# Side-chain requirements of a minibinder against sigma-70

The target is an RNA polymerase sigma-70 factor from Actinomycetota, or possibly one domain of it: MSTRTTDEQVFRELADTYRHELHLHCYRILGSFTDAEDAVQETLLAAWRGLDGFEGCSSLRTWLCRIATNRCLNAQRDAGRRRPPEPVPPFDPPEPSLRGEMTWLQPYPDELLERVADSEPGPEARYGTREAIELAFITGLQLLPPRQAAALVLRDVLCFPADEVASMLGTTETAIKGILQRARASLDKHRDGAAHRPSPQERELTRRFADAFTAADLDGVLSLLTDDAWLAMPPAPHEYHGLAAIAGFLRVTMAIPVERFTVTPTRANNQPAFRCRHGETSAGLMVLTLDGDRIRAITRFLHQK

The starting design is a 69-residue minibinder: SDYVVEARIRREGGKIHIRIRITDLDTGEVEIIRITLDDSLLRSVYPIILWTLDNRGVPPDNITIIYEN

Predicted structure:
């Protein structure tokens, strides 16, 4: 037996140290928990195969992030973005509806943030780790060109030096500065309209929501929403903006009886959430975006575990 | 678990009628769900179906949508 089998085991242990950090990085770029899992697996396999070529000019963390970043960018180019099929009715065209574009969006459970190594950049990071996983941040990244999103995460969340970011992305430091300026402006503008603003009464607000929702108390749910609230349900591309649209949708769905449906409080994307179940089977995950003492958005991720 | 879902949609008298038939392939059990919508909710038919299936833990992998006249 060669020493490579023992080196294989040592590498796997070291790589597993970075697995959760790499997964979060891939999740920010891809917006999809399961696509990020695939990207991490491919990253670690590629890194093992290329280990003899690792020159030590950079840290193992930097090298792994470079591989992961490029795997994510390739995955976005090669796979395209999936949409669930939407049947076209054989009668007159429907009214215009507001459609979300991000059918691939998946939640990131907060419990997995605890597994990220405490190598967080200091207060000089433009965006904190928890801030940079909120839904408005993740959706803002998905609206950027993929290379711009990657550059922003590497520089402004992970604090890689601009020359390293340029090297990872195969461009110049001057180009990175321009990319970052545009990406920051676009992201910050998107977040202004959609950001989560936590409340000291978060526990009470989420309790009232859960009680009203499970009791099919539509007025109770609506009373907790801001006037400009919206409802989204990835992977379905439909969004309902404003109390009247939300009420129209929920009036129908909440009137349909269902046995053994339960909600359990949890957290995802640094926001309050509920795990929905039908008996023992997952029935989605619902994430709330707060605006102080009111709910600004309900995002139900359909068919999530 | 494996499911087959058939949703039949009929538009009549300013209303939309949805009949969802969920068959559990492991047990053979069948559930029928009937939903009536105002015609103004035509664009909501598909997400209503998905939400309804999710509440029952049923993924949309084997769904057939049939529009009837």
């Amino acid at each position: 037996m060669s020493t490579r089998t023992t080196d294989e085991q040592v590498f796997r242990e070291l790589a597993d140290t970075y697995r959760h950090e790499l997964h979060l990085h891939c999740y920010r770029i891809l917006g999809s928990f399961t696509d990020a899992e695939d990207a991490v697996q491919e990253t670690l396999l590629a890194a093992w195969r290329g280990l003899d070529g690792f020159e030590g000019c950079s840290s193992l963390r930097t090298w792994l992030c470079r591989i992961a970043t490029n795997r994510c960018l390739n995955a976005q180019r090669d796979a395209g973005r999936r949409r669930p099929p939407e049947p076209v009715p054989p009668f007159d065209p429907p009214e215009p509806s507001l459609r979300g574009e991000m059918t691939w969006l998946q939640p990131y459970p907060d419990e997995l943030l605890e597994r990220v190594a405490d190598s967080e950049p200091g207060p000089e990071a433009r965006y904190g780790t928890r801030e940079a996983i909120e839904l408005a941040f993740i959706t803002g990244l998905q609206l950027l060109p993929p290379r711009q999103a990657a550059a922003l995460v590497l520089r402004d969340v992970l604090c890689f030096p601009a020359d390293e970011v340029a090297s990872m992305l195969g461009t110049t430091e001057t180009a990175i500065k321009g990319i970052l300026q545009r990406a920051r402006a676009s992201l910050d503008k998107h977040r202004d309209g959609a950001a989560h603003r936590p409340s000291p009464q978060e526990r009470e607000l989420t309790r009232r929501f859960a009680d009203a929702f499970t009791a099919a108390d539509l007025d109770g749910v609506l009373s907790l929403l801001t006037d400009d609230a919206w409802l989204a349900m990835p992977p379905a591309p439909h969004e309902y903006h404003g109390l009247a649209a939300i009420a129209g949708f929920l009036r129908v769905t909440m009137a349909i009886p269902v046995e053994r449906f339960t909600v359990t409080p949890t957290r995802a994307n640094n926001q309050p959430a509920f795990r929905c179940r039908h008996g023992e089977t997952s029935a989605g995950l619902m994430v709330l975006t707060l605006d102080g003492d009111r709910i600004r958005a309900i995002t139900r991720f359909l068919h999530q575990k | 678990s494996d499911y087959v879902v058939e949703a039949r949609i009929r538009r009549e008298g300013g209303k939309i009628h949805i009949r969802i038939r969920i068959t559990d392939l492991d047990t053979g059990e069948v559930e029928i769900i009937r939903i009536t919508l105002d015609d103004s909710l035509l664009r909501s038919v598909y997400p209503i179906i998905l939400w309804t299936l999710d509440n029952r833990g049923v993924p949309p992998d084997n769904i057939t949508i049939i529009y009837e006249n």

The site comprises a largely hydrophobic patch around target Phe249, Val252 and Thr253, a more polar region around Arg300 and His303, and a proline-rich loop carrying Phe91. The binder meets it mainly through a helix, supported by neighbouring strands and loops. All structures and binding effects here are computational predictions, not experimental measurements.

Every edit is made in the binder, and each mutant is compared with the parent sequence, the best design up to that point.

## 1. Tyr46Pro

Modelling suggests that, upon Tyr46Pro, the binder gains affinity. In the binder helix, tyrosine hydrogen-bonds to the backbone of target Pro85 and lies against Glu86 and Pro87. Proline instead meets target Phe91, which binder Leu42 releases, while binder Arg56 gains a backbone hydrogen bond to target His278. A compact nonpolar residue may let the helix settle better beside the loop. The edit is carried forward.

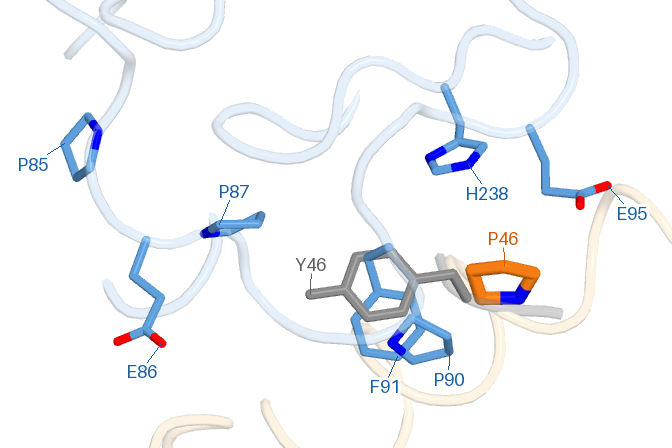
Tyr46Pro, with the old side chain in gray, the new in orange, and target residues including Pro85, Pro87 and Phe91 in blue. Each close-up shows one of several predicted models, with close polar atoms joined by dashes; the text follows the consensus of the predictions, so the two can differ.

## 2. Asp54Asn

Predicted affinity following Asp54Asn is essentially unchanged. This helix position trades its salt bridge with target Arg300 for a hydrogen bond and keeps its bond to the target His303 backbone. The negative charge therefore appears dispensable. The parent sequence stays as it is.

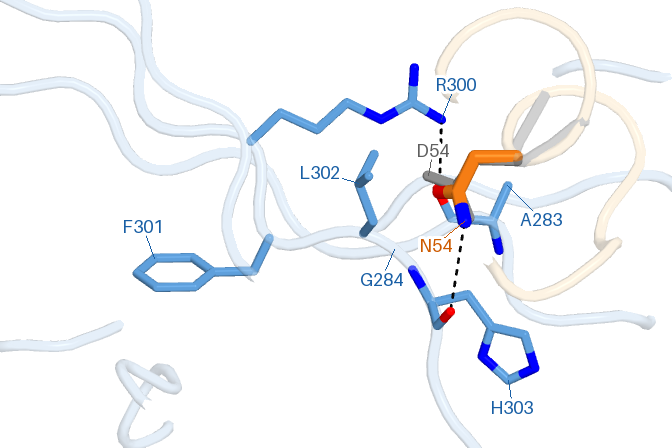
Asp54Asn beside target Ala283, Arg300, Leu302 and His303.

## 3. Pro47Lys

In the Pro47Lys mutant, the binder's modelled hold on the target is much weaker. Proline rests against target His238 and Phe249, and lysine reaches further, to Met233, Ala236 and Tyr240. The added contact probably cannot repay the cost of placing a charge in largely nonpolar surroundings. Proline remains in the helix.

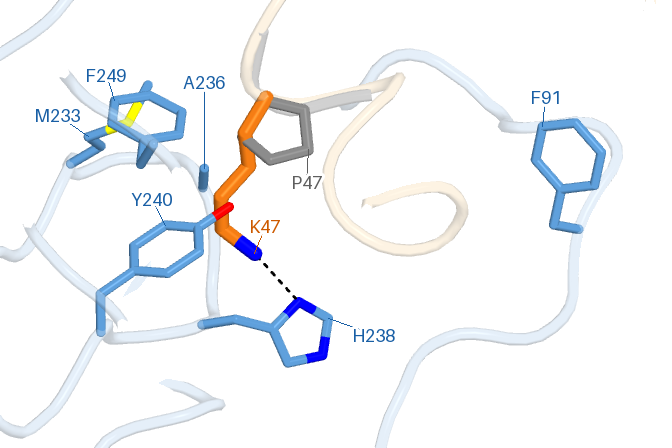
Pro47Lys among target Met233, His238, Tyr240 and Phe249.

## 4. Leu37Ile/Leu41Tyr/Arg43Ala/Leu50Phe

The computed effect of Leu37Ile/Leu41Tyr/Arg43Ala/Leu50Phe on binding is a large reduction. Strand residue 37 still meets target Val252, loop residue 41 now leans on target Gly248, and helix residue 50 remains peripheral. Alanine at helix position 43 gives up arginine's packing against target Glu95 and Pro96. Losing a positive side chain near glutamate could be costly, but no single edit can be blamed, and none is kept.

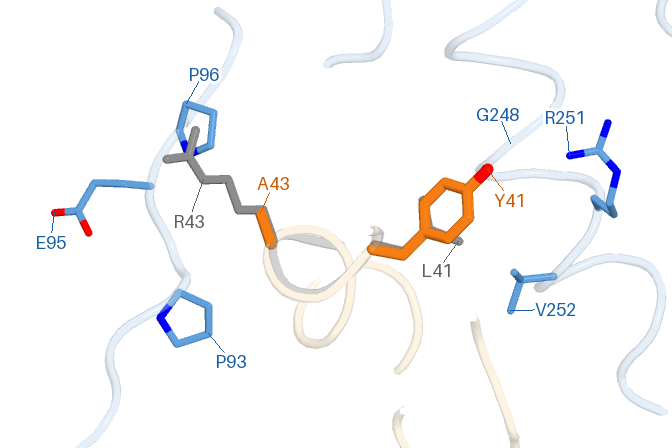
Arg43Ala and Leu41Tyr with target Glu95, Pro96, Gly248 and Val252.

## 5. Ser44Leu

The predicted verdict on Ser44Leu is sharply reduced binding. This helix serine hydrogen-bonds to target Tyr240, whereas leucine can only press against it. Further along, binder Asp54 and Arg56 also lose contacts, suggesting that the larger residue both removes a polar anchor and disturbs the seating of the helix. Serine is retained.

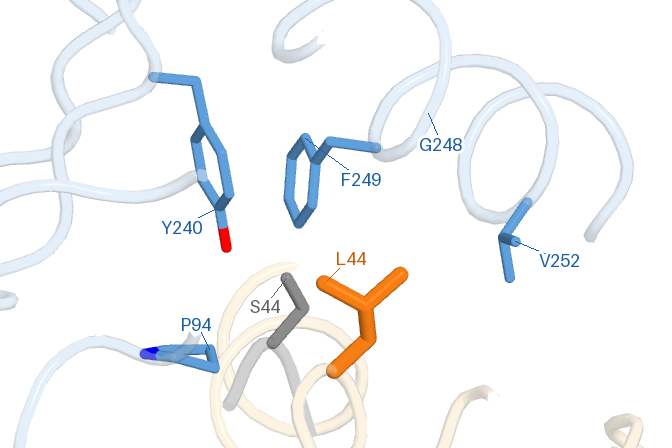
Ser44Leu near target Tyr240 and Phe249.

## 6. Trp51Phe

Modelling suggests that Trp51Phe costs the binder affinity. From the helix, tryptophan contacts target Phe213, Leu231, Met233, Phe249, Leu250, Thr253 and Arg300. Phenylalanine keeps only Phe249, Thr253 and Arg300, apparently being too small to fill this mostly hydrophobic pocket. The edit is dropped.

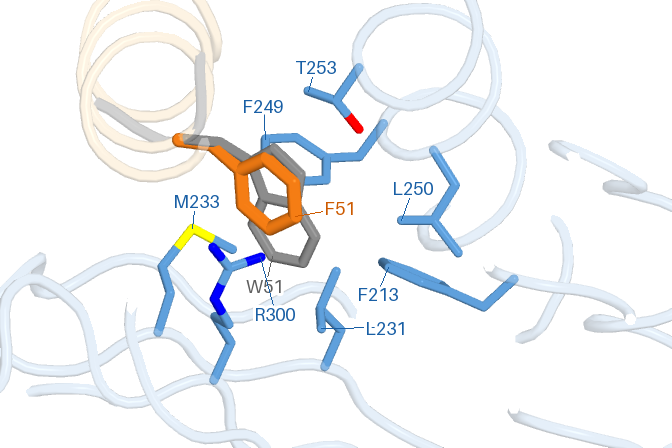
Trp51Phe with target Phe213, Leu231, Met233 and Phe249.

## 7. Ile49Tyr

Computed affinity following Ile49Tyr turns out far lower. In the parent sequence, this helix isoleucine lies against target Phe91. Tyrosine finds no stable partner on the target, and binder Pro46 loses Phe91 as well. The bulkier ring may disrupt the fit against the target loop, and isoleucine stays.

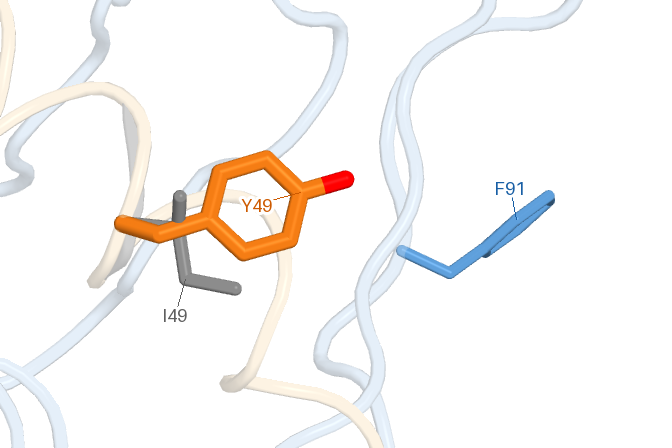
Ile49Tyr beside target Phe91.

## 8. Leu41Asn/Arg43Lys/Pro47Lys/Arg56Leu

In the Leu41Asn/Arg43Lys/Pro47Lys/Arg56Leu mutant, the binder's predicted hold is far weaker. The mutant cannot be placed reliably on the target, so its contacts are unknown. Pro47Lys is already unfavourable alone, and Arg56Leu removes a side chain that hydrogen-bonds to the target Pro257 backbone, but the contributions cannot be separated. The whole set is discarded.

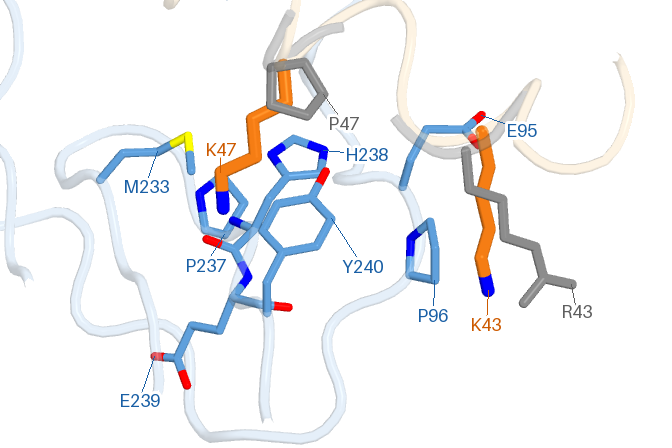
Pro47Lys and Arg43Lys, laid onto the pose of the parent sequence, near target Glu95, Pro96, His238 and Tyr240.

## 9. Pro60Val

Judged against the parent sequence, Pro60Val reduces modelled binding. The loop proline touches target Val88 and His303. Valine instead meets target Pro235 and Leu302 and forms a backbone-to-backbone hydrogen bond with His303, while binder Pro59 and Asp61 gain contacts nearby. These gains do not explain the result. The mutant is not adopted.

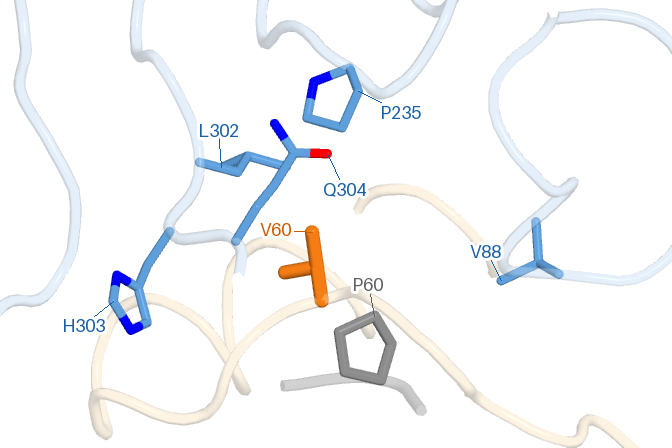
Pro60Val with target Val88, Pro235, Leu302 and His303.

## 10. Leu41Thr

The computed verdict on Leu41Thr is reduced binding. The loop leucine only grazes target Gly248 and Val252, and threonine makes no lasting contact. Binder Trp51 also loses target Leu250, and binder Pro60 loses target His303. A longer nonpolar side chain may suit this edge better, although such light contact is thin evidence. The parent sequence stands.

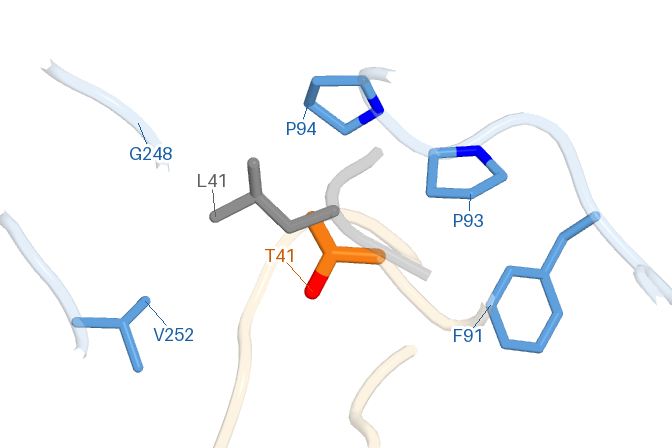
Leu41Thr near target Gly248 and Val252.

## 11. Trp51Tyr

Modelling suggests that, upon Trp51Tyr, the binder loses a great deal of affinity. Tyrosine hydrogen-bonds to target Arg300 but, like phenylalanine, fails to reach Phe213, Leu231, Met233 and Leu250. The polar bond seems a poor substitute for filling the pocket, and tryptophan is kept.

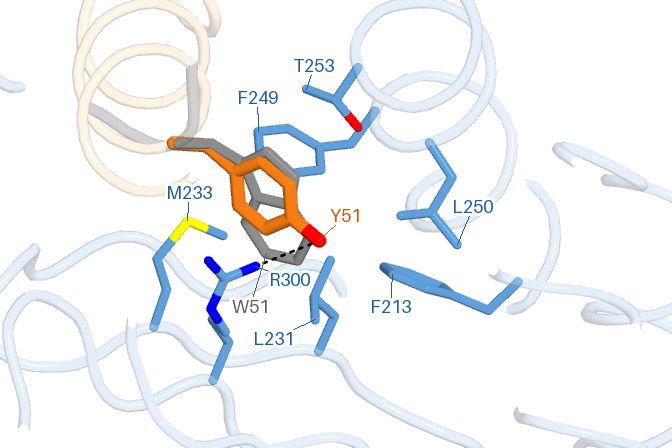
Trp51Tyr with target Phe213, Phe249, Thr253 and Arg300.

## 12. Asp54Ser

Predicted affinity following Asp54Ser turns out higher. Serine replaces the salt bridge to target Arg300 with a hydrogen bond and also bonds to the backbone of target Ala283 and Leu302. Since neutral asparagine brings no gain, the advantage probably comes from a short hydroxyl side chain fitting close to the target backbone. Ser54 enters the parent sequence.

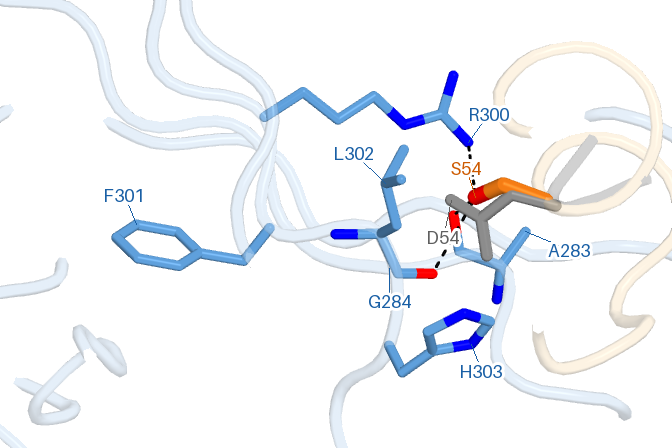
Asp54Ser beside target Ala283, Arg300 and Leu302.

## 13. Ile35Val

In the Ile35Val mutant, the binder's computed hold is about the same. Either strand residue reaches target Ile256, so the extra methyl group of isoleucine seems unnecessary. Binder Leu37 and Pro60 lose their respective contacts with target Val252 and His303 at no evident cost. The parent sequence is unchanged.

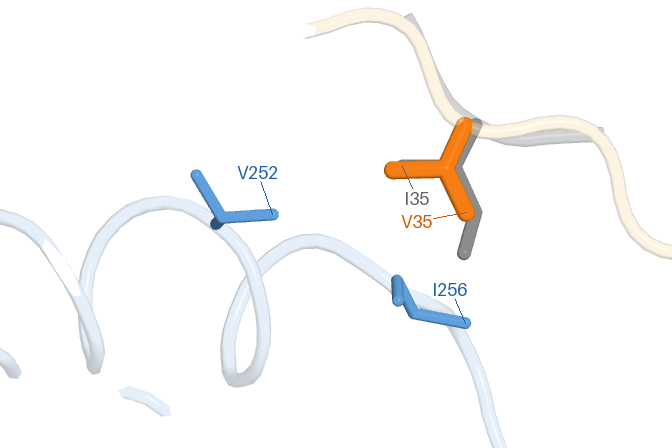
Ile35Val with target Val252 and Ile256.

## 14. Trp51Gln

The predicted effect of Trp51Gln on binding is a large reduction. Glutamine touches target Phe249, Thr253 and Leu302 but abandons Phe213, Leu231, Met233 and Arg300. An underfilled pocket is again the likely cause, perhaps compounded by the polar amide. The edit is rejected.

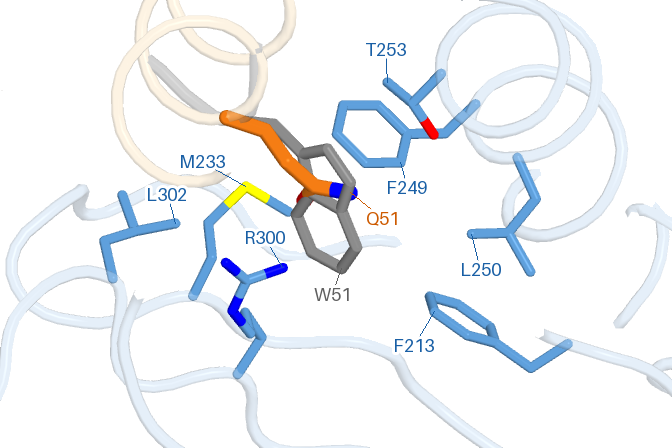
Trp51Gln among target Phe213, Met233, Phe249 and Leu302.

## 15. Ser54Gln

The modelled verdict on Ser54Gln is weaker binding. Glutamine keeps the hydrogen bond to the target Ala283 backbone but merely lies against Arg300 and Leu302, with which serine also bonds. Its polar group probably extends too far to reproduce that network. Serine stays.

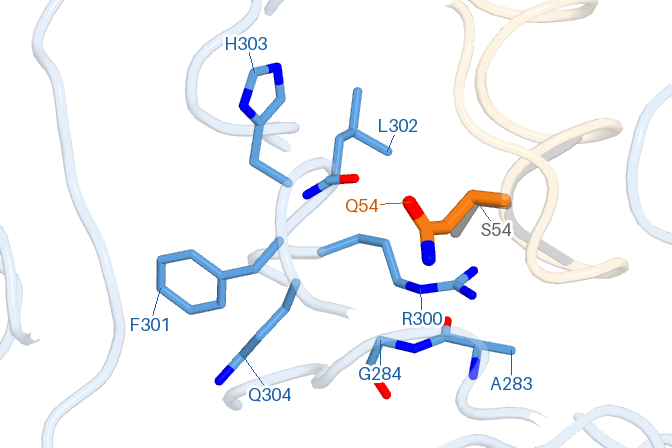
Ser54Gln with target Ala283, Arg300 and Leu302.

## 16. Ile35Val/Leu41Met/Pro46Val/Pro60Val

Modelling suggests that, upon Ile35Val/Leu41Met/Pro46Val/Pro60Val, the binder gains affinity. Val35 keeps target Ile256, Met41 settles against target Val252, and Val46 meets target Pro89 in place of Phe91. Val60 again contacts target Pro235 and Leu302 and bonds to the backbone of His303. Binder Gly57 also bonds to target His303, and binder Ser54 switches to that residue's backbone from target Leu302.

Alone, in earlier parent sequences, Ile35Val is neutral and Pro60Val unfavourable. The gain may therefore come from the other edits or from the changed context, but no edit can be credited individually. All are carried forward.

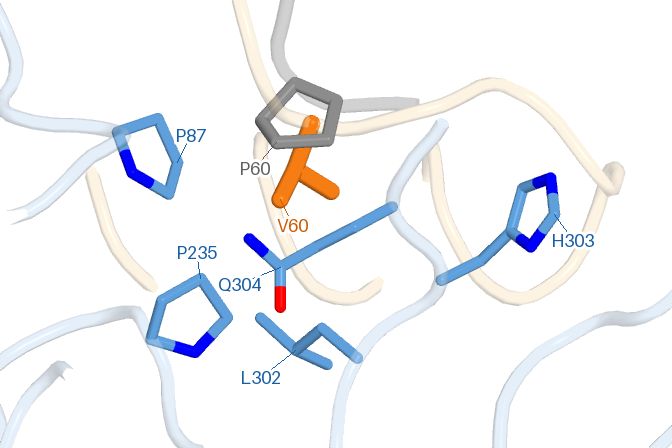
Pro60Val in the combined mutant, with target Pro235, Leu302, His303 and Gln304.

## The final design

The best design carries Ile35Val/Leu41Met/Tyr46Val/Asp54Ser/Pro60Val. It is predicted to bind far better than the starting design, and its interface is modelled with confidence.

Its sequence is: SDYVVEARIRREGGKIHIRIRITDLDTGEVEIIRVTLDDSMLRSVVPIILWTLSNRGVPVDNITIIYEN

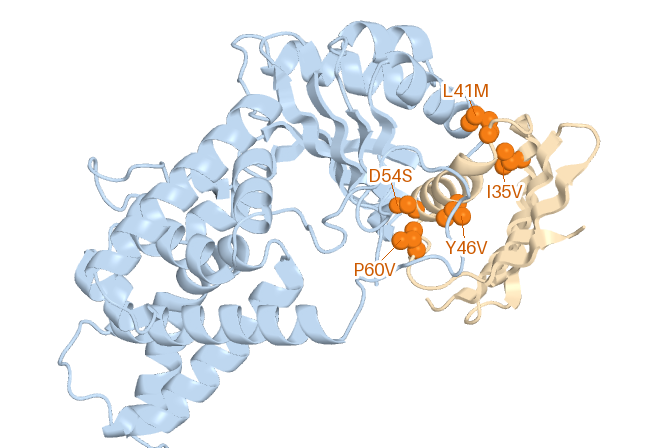
The final complex, with the target in pale blue, the binder in pale orange, and side chains that differ from the start as orange spheres.

## What the target wants from a binder

The predictions favour a helix anchored by Trp51 in the pocket lined by target Phe213, Leu231, Met233 and Phe249. Around it, they favour small hydrogen-bonding side chains: Ser44 for target Tyr240, and Ser54 for target Arg300 and the nearby backbone. Compact nonpolar residues suit binder positions 46 and 49, beside the target's proline-rich loop, and proline suits position 47, against target His238.

At the margins, the favoured design places nonpolar residues 35, 37 and 41 against target Ile256 and Val252, and keeps Arg43 beside target Glu95. Met41, Val46 and Val60 are supported only in combination.

The predictions disfavour smaller residues at position 51, lysine at 47, threonine at 41, and added bulk at 44, 49 or 54. Extra contacts alone do not ensure better predicted binding; matching each side chain's size and polarity to its surroundings appears to matter more.